Scientist: The target is a HicB-like antitoxin of toxin-antitoxin system domain-containing protein from the Patescibacteria group.

Its sequence, possibly a single domain, is: MQKNILNYHIRIEKEKQNNKTVYTAYCPALGLSDYGKTIDETVKRITDLIKFHIESLQKVGYSIPVEKESTTVITSIEIPVSSRIKISYV

The starting minibinder is: SPPYRFRGFDELTPEAQVDVAAIAADYFPSEESLNVVRQALYEVKGQPVSEELKEKIDRILKSL

Predicted complex (target, then binder):
């Protein structure tokens, strides 16, 4: 097999806990998560965790979960509303 | 939780557990992480494993 690069999506969320900001990272395909004080630190930490996970699976002969190729579009739409609407954050 | 404790780690053979622990030491070289790896290696060495595996564990521990 001649495949040099695998791609995995990660999701990073900002959390506020006891007056501290923490970023969490999650890789759905591998079920891995990690944390950091900044986005950059968090990305580095989960990247190293993923690399370690993949190398370990290879070493022990397990198959590597790989994300299916798909077209993903992240976009937004604008919805006009009256100035009297009530909002809540979710 | 320690990074080498991925799902399925406990079902691995002692030989595979040692290999994974050694890989973890390469990726997570902080003294705290290395102490976790050392503990895992000592736990495997305390099982009824081959002398060859015990010697391999000793070599890894010496390199950490």
């Amino acid at each position: 097999m001649q495949k040099n690069i695998l791609n995995y999506h990660i999701r990073i969320e900002k959390e506020k806990q006891n007056n501290k900001t923490v970023y969490t990272a999650y890789c759905p395909a591998l079920g891995l998560s990690d944390y950091g004080k900044t986005i950059d630190e968090t990305v580095k930490r989960i990247t190293d965790l993923i690399k370690f996970h993949i190398e370990s699976l290879q070493k022990v002969g397990y198959s590597i979960p790989v994300e299916k190729e798909s077209t993903t579009v992240i976009t937004s739409i604008e919805i006009p509303v009256s100035s009297r609407i009530k909002i809540s954050y979710v | 939780s320690p990074p080498y404790r991925f799902r399925g780690f406990d079902e691995l053979t002692p030989e595979a557990q040692v290999d994974v622990a050694a890989i973890a030491a390469d990726y997570f070289p902080s003294e705290e992480s290395l102490n976790v790896v050392r503990q895992a290696l000592y736990e495997v060495k305390g099982q009824p494993v081959s002398e060859e595996l015990k010697e391999k564990i000793d070599r890894i521990l010496k390199s950490l």

All structures and binding outcomes here are computed predictions, not measurements.

What happens in the first round, with binder tyrosine 27 to arginine?

Colleague: It is predicted to impair binding severely. Tyr27, in the binder's first helix, lies against the target's Lys51, Phe52 and Glu55 and hydrogen-bonds to Glu55. With arginine, the binder cannot be placed reliably. Arginine could in principle pair with glutamate, but it probably cannot replace the ring's packing. The starting design remains the template, the best so far on which each replacement is made.

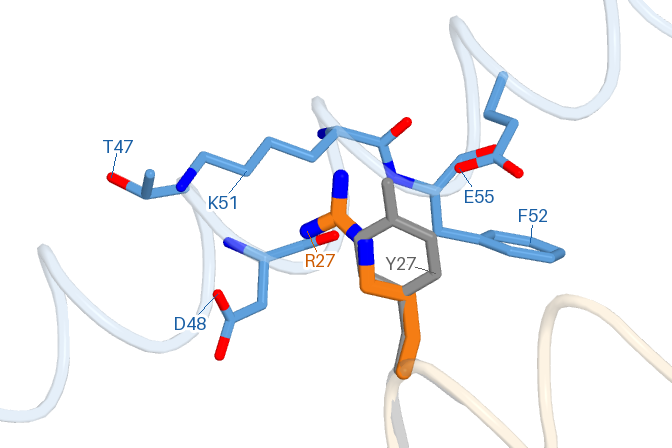
Tyrosine 27 to arginine, overlaid on the template's pose, with the old side chain gray, the new one orange and target residues, including Lys51, Phe52 and Glu55, blue. The close-ups each come from a single predicted structure, whose polar contacts are dashed; the discussion ignores those that don't recur across predictions.

Scientist: What about binder phenylalanine 28 to valine?

Colleague: Predicted binding is greatly reduced. Phe28 sits in the loop after the first helix and covers the target's Asp48, Leu49 and Phe52. The variant has no dependable bound model. Valine is also hydrophobic, but it may be too short to span that patch.

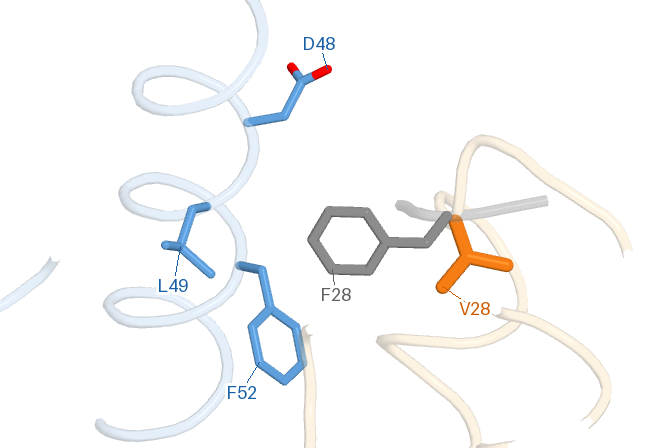
Phenylalanine 28 to valine, overlaid on the template's pose, beside target Asp48, Leu49 and Phe52.

Scientist: And isoleucine 23 to phenylalanine, in the binder's first helix?

Colleague: That is expected to reduce affinity, so the template stays. Ile23 fits among the target's Phe52, Glu55 and Lys59, whose charged side chains, in the latter two, also offer carbon stems to pack against. The variant's placement is uncertain, but a rigid ring may fit this space less well than a compact, branched side chain.

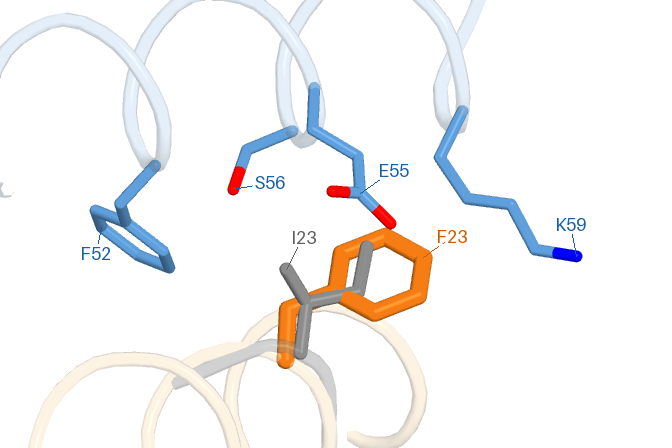
Isoleucine 23 to phenylalanine, overlaid on the template's pose, with target Phe52, Glu55, Ser56 and Lys59.

Scientist: How does binder arginine 7 to proline fare?

Colleague: It is predicted to boost binding, and the variant becomes the template. Neither residue keeps a steady hold on the target in this round, so contacts do not explain the gain. Proline restricts the backbone and might steady the binder's opening loop, where neighboring Phe6 meets the target.

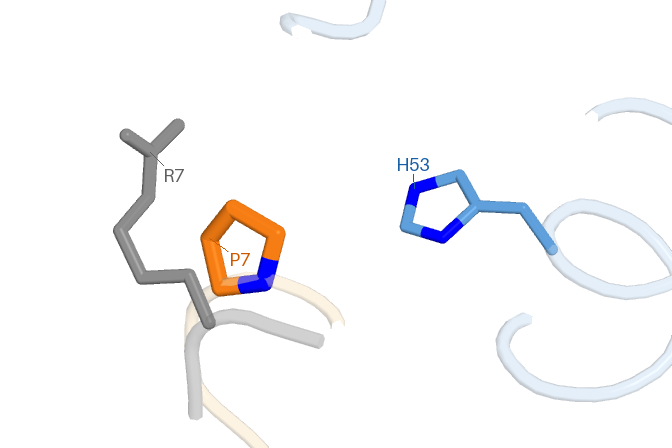
Arginine 7 to proline, with target His53.

Scientist: The next round pairs two binder replacements, proline 3 to threonine and phenylalanine 28 to leucine. What follows?

Colleague: The variant is predicted to bind far more weakly, and neither is kept. In the template's loops, Pro3 only grazes target Phe52, while Phe28 rests on target Asp48, Leu49 and Phe52. No trustworthy arrangement emerges for the variant. The earlier valine result makes the lost ring a suspect, but the two effects cannot be separated.

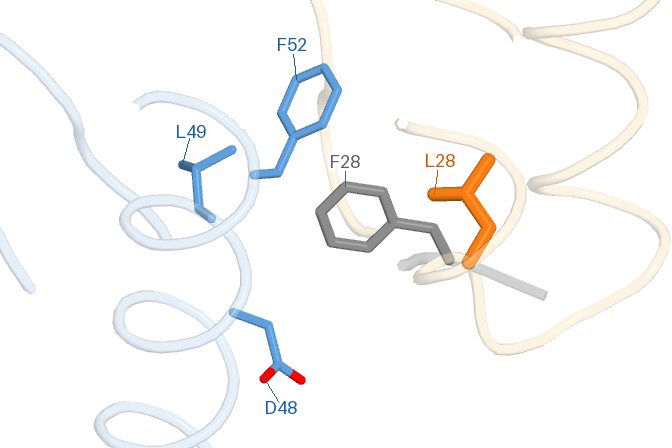
Phenylalanine 28 to leucine, overlaid on the template's pose, near target Asp48, Leu49 and Phe52.

Scientist: What does binder arginine 5 to proline do?

Colleague: Predicted binding is improved, and Pro5 joins Pro7 in the template. Arg5 has no lasting target contact, whereas Pro5 settles against target Leu49. Along the same loop, binder Phe6 gains target Leu57, and binder Pro7 gains target His53. A stiffer loop plausibly presents all of these side chains better.

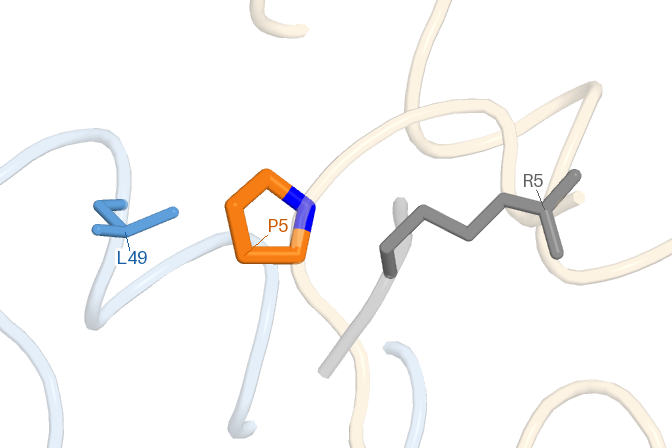
Arginine 5 to proline, beside target Leu49.

Scientist: What about binder isoleucine 23 to leucine?

Colleague: It is predicted to diminish binding, so Ile23 stays. Leucine retains target Phe52, Glu55 and Lys59 and adds Ser56, while binder Phe6 trades target Phe52 for Tyr62. These isomers differ in where they branch, which suggests that the exact shape here affects how the binder sits.

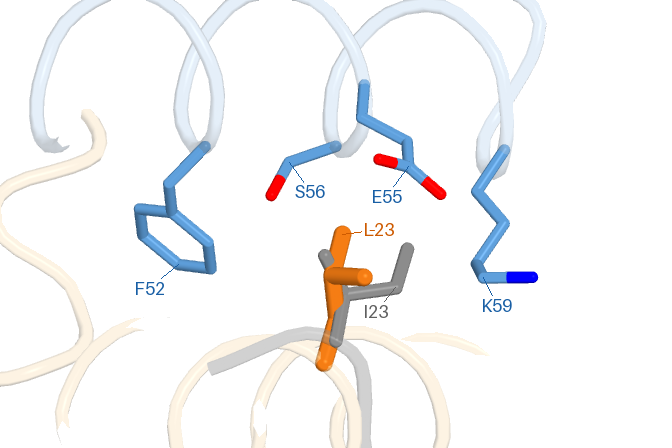
Isoleucine 23 to leucine, among target Phe52, Glu55, Ser56 and Lys59.

Scientist: Suppose the binder's first helix takes both aspartate 19 to glutamate and isoleucine 23 to tyrosine?

Colleague: The pair is expected to reduce affinity sharply and is dropped. In the template, both positions touch target Lys59, and Ile23 also meets target Phe52 and Glu55. The variant cannot be positioned with confidence. A poorly fitting ring at 23 would agree with the phenylalanine result, though this round isolates neither replacement.

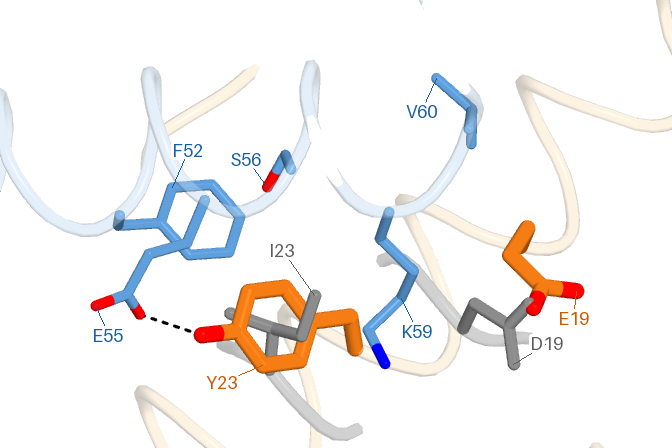
Isoleucine 23 to tyrosine and aspartate 19 to glutamate, with target Phe52, Glu55, Ser56, Lys59 and Val60.

Scientist: And binder valine 20 to serine, in that same helix?

Colleague: Predicted binding falls steeply, so valine stays. Val20 nestles against target Phe52 and Ser56, and with serine the bound arrangement is unclear. The smaller, polar side chain probably removes hydrophobic cover from the target's ring, and its hydroxyl would be costly to bury without a partner.

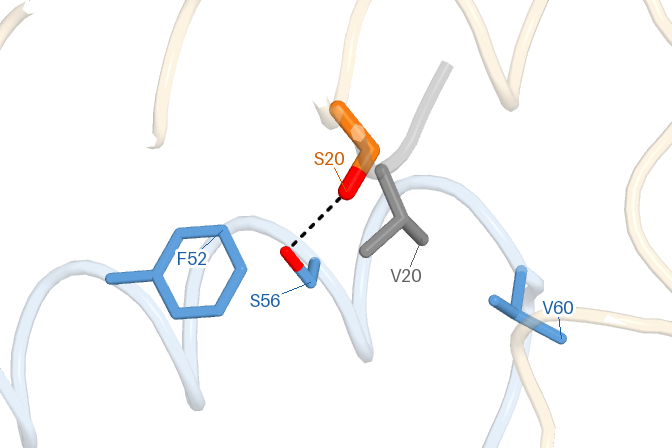
Valine 20 to serine, near target Phe52, Ser56 and Val60.

Scientist: What comes of phenylalanine 6 to tyrosine in the binder's opening loop?

Colleague: It is predicted to impair binding and is not kept. Phe6 contacts target Phe52, His53, Ser56 and Leu57. Tyrosine holds His53 and Leu57 but leaves the others for target Tyr62, and binder Pro5 loses target Leu49. Accommodating the added hydroxyl seems to shift the loop.

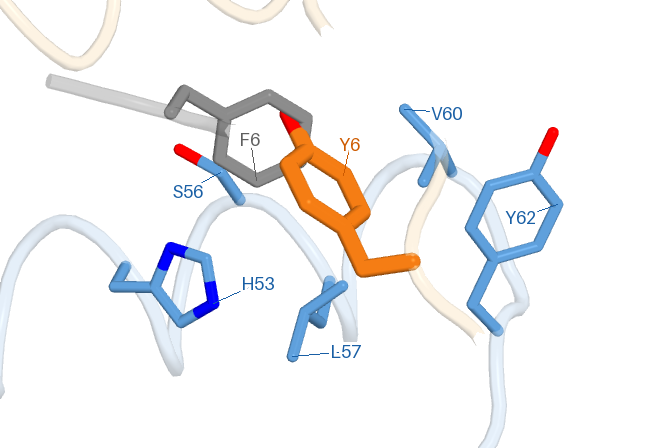
Phenylalanine 6 to tyrosine, with the old binder overlaid on the new pose, near target His53, Ser56, Leu57 and Tyr62.

Scientist: How about binder tyrosine 27 to valine?

Colleague: This variant is predicted to bind much more weakly than the template. Valine still touches target Lys51 and Phe52 and picks up Asp48, but loses both the packing and the hydrogen bond with Glu55. Binder Asp26 now lies near that glutamate, where like charges may repel. Binder Pro5, Phe6 and Ala16 also lose target Leu49, His53 and Val60, respectively, so the tyrosine may help seat the whole interface.

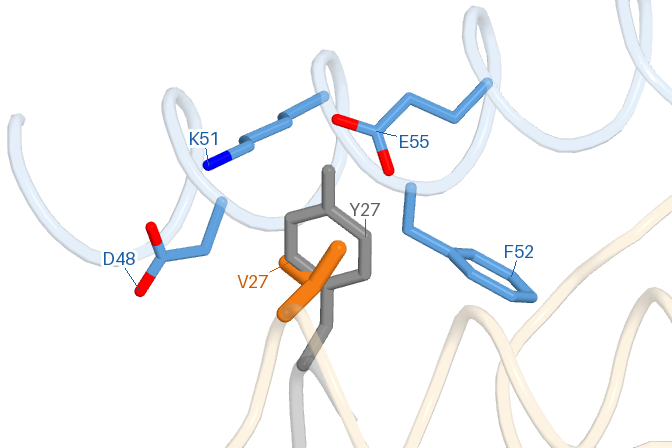
Tyrosine 27 to valine, with target Asp48, Lys51, Phe52 and Glu55.

Scientist: What does binder aspartate 19 to tryptophan give?

Colleague: It is predicted to diminish binding greatly, leaving the template as it is. Either side chain lies against target Lys59, but binder Pro7 loses target His53. Tryptophan removes a negative charge beside the lysine and adds considerable bulk, and either could be responsible.

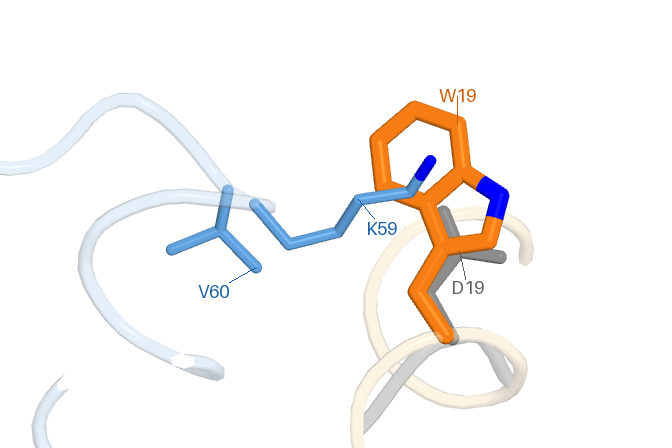
Aspartate 19 to tryptophan, beside target Lys59 and Val60.

Scientist: And lysine 56 to glutamate, in the binder's third helix?

Colleague: Predicted binding is reduced, so lysine stays. Neither residue makes a persistent target contact, although binder Phe6 loses target Phe52. The charge reversal may act indirectly, but the local contacts offer no explanation.

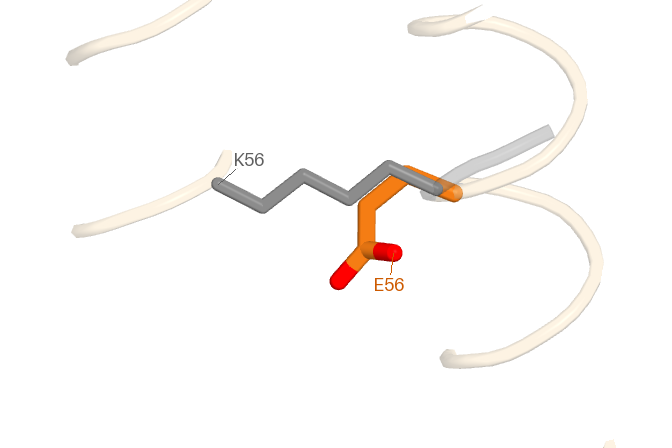
Lysine 56 to glutamate, with no target residue close enough to draw.

Scientist: What happens with binder tyrosine 4 to phenylalanine together with alanine 16 to glutamine?

Colleague: The pair is expected to enhance affinity, and both enter the template. In the opening loop, Tyr4 rests on target Phe52, which Phe4 only brushes. In the first helix, Gln16 contacts target Val60, as alanine does. The longer glutamine might offer more surface, but the contacts show no clear cause, and neither replacement can be credited alone.

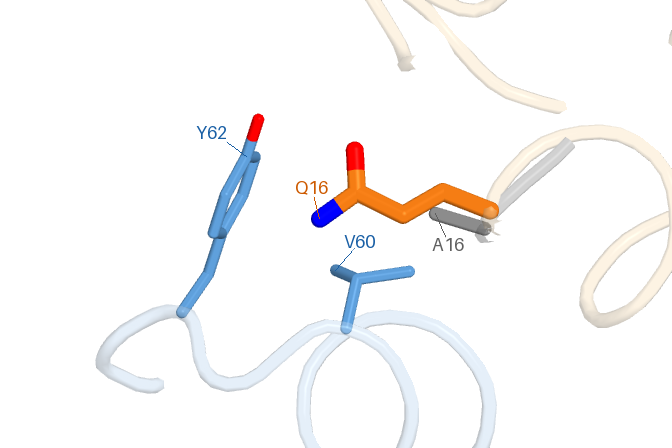
Alanine 16 to glutamine, near target Val60 and Tyr62.

Scientist: How does binder isoleucine 23 to histidine compare?

Colleague: It is predicted to impair binding heavily and is set aside. Histidine keeps target Phe52, Glu55 and Lys59 and even hydrogen-bonds to Glu55, while binder Asp19 loses Lys59. The new bond apparently cannot make up for exchanging isoleucine's hydrophobic shape for a flat, polar ring.

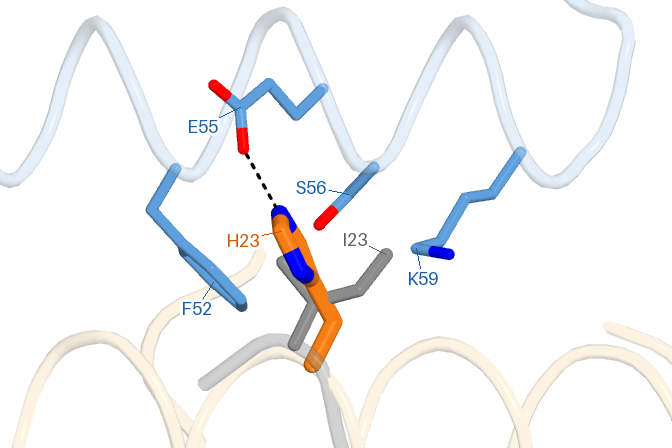
Isoleucine 23 to histidine, among target Phe52, Glu55, Ser56 and Lys59.

Scientist: What about binder proline 5 to arginine plus isoleucine 23 to leucine?

Colleague: Together they are expected to reduce affinity, so the template stands. Pro5, now against target Phe52, gives way to an arginine that touches target Leu49 and forms a salt bridge with target Asp34, but also approaches the target's positive Arg45. Leu23 exchanges target Lys59 for Ser56, and binder Phe4 settles onto target Phe52. Earlier rounds separately favor proline and isoleucine, so both replacements may contribute.

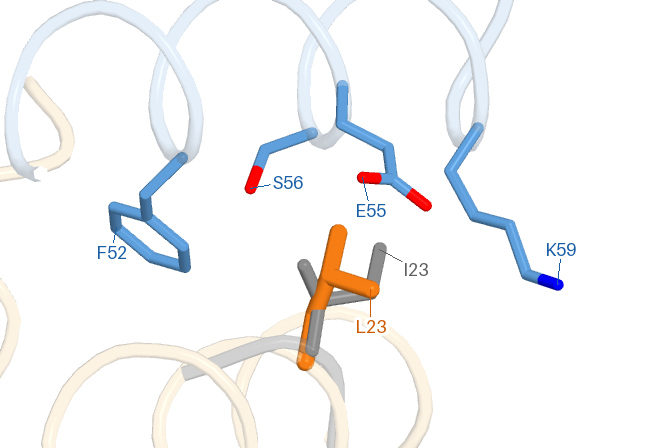
Isoleucine 23 to leucine, with target Phe52, Glu55, Ser56 and Lys59.

Scientist: And binder aspartate 19 to glutamate by itself?

Colleague: Predicted binding is essentially unchanged, and the template keeps aspartate. Both acids lean on target Lys59, so extra length seems tolerable when the charge is preserved. This also points toward tyrosine 23 as the likelier problem in the earlier pairing.

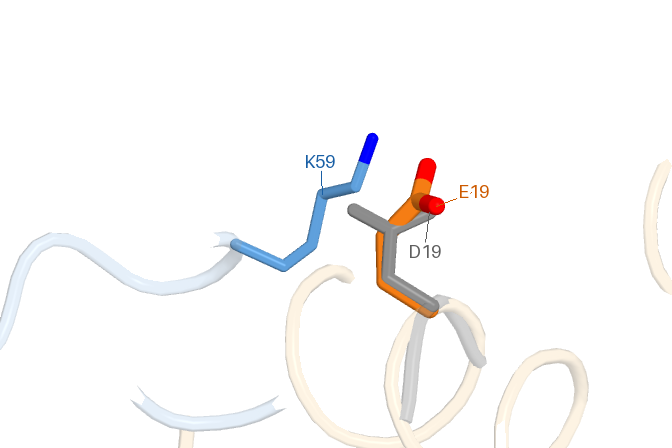
Aspartate 19 to glutamate, beside target Lys59.

Scientist: What does binder leucine 12 to valine do?

Colleague: The variant is predicted to bind more weakly. Leu12, in the loop before the first helix, touches target Tyr62. Valine touches both Tyr62 and Val60 of the target, but binder Phe6 loses target His53. The shorter side chain may draw the loop into a less favorable position.

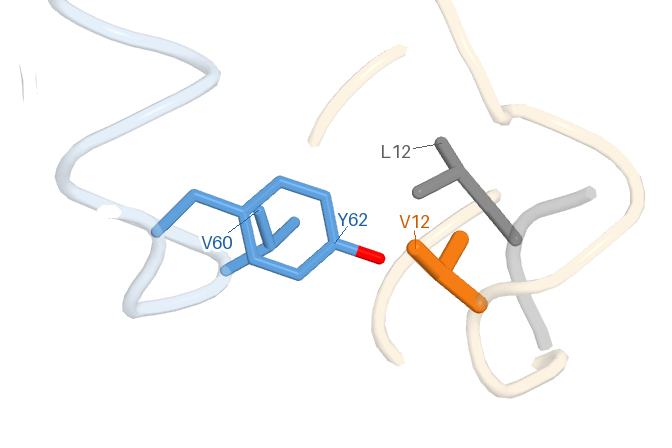
Leucine 12 to valine, near target Val60 and Tyr62.

Scientist: Which design comes out best overall?

Colleague: It is the template carrying tyrosine 4 to phenylalanine, arginine 5 to proline, arginine 7 to proline and alanine 16 to glutamine. It is predicted to bind far more tightly than the starting design, with a confidently modelled interface.

Its sequence is: SPPFPFPGFDELTPEQQVDVAAIAADYFPSEESLNVVRQALYEVKGQPVSEELKEKIDRILKSL

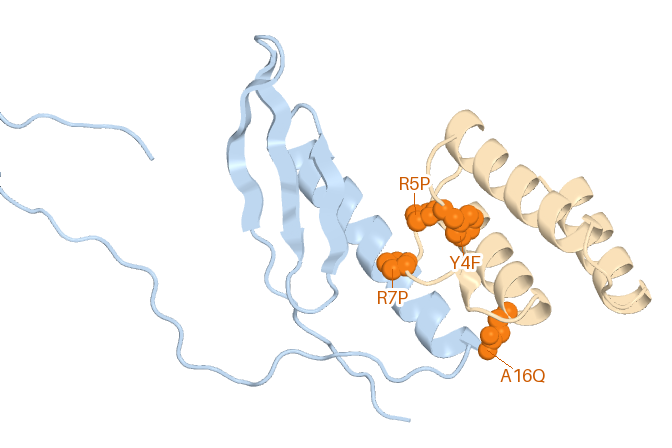
The final complex, with the target pale blue, the binder pale orange and side chains that differ from the start as orange spheres.

Scientist: So what does this target want from a binder?

Colleague: The predictions favor closely fitted hydrophobic cover along the target helix from Asp48 to Val60, centered on Phe52. The binder surrounds that ring with Pro5, Phe6, Val20, Ile23, Ala24, Tyr27 and Phe28. In its first helix, they favor a compact nonpolar residue at 20, isoleucine at 23, and tyrosine at 27, which both packs and hydrogen-bonds to target Glu55. Either acid suits position 19 beside target Lys59.

In the binder's loops, they favor phenylalanine at 6 and 28, leucine at 12 against target Tyr62, and proline over arginine at 5 and 7, with Pro7 ultimately touching target Leu32 and His53. Binder Phe4 and Gln16 are supported only as a pair.

They argue against shrinking binder positions 12, 27 or 28, arginine at 27, serine at 20, a hydroxyl on Phe6, tryptophan at 19, glutamate at 56, and leucine or rings at 23. An added hydrogen bond or salt bridge does not ensure better predicted binding, and preserving the fit around target Phe52 appears to matter more.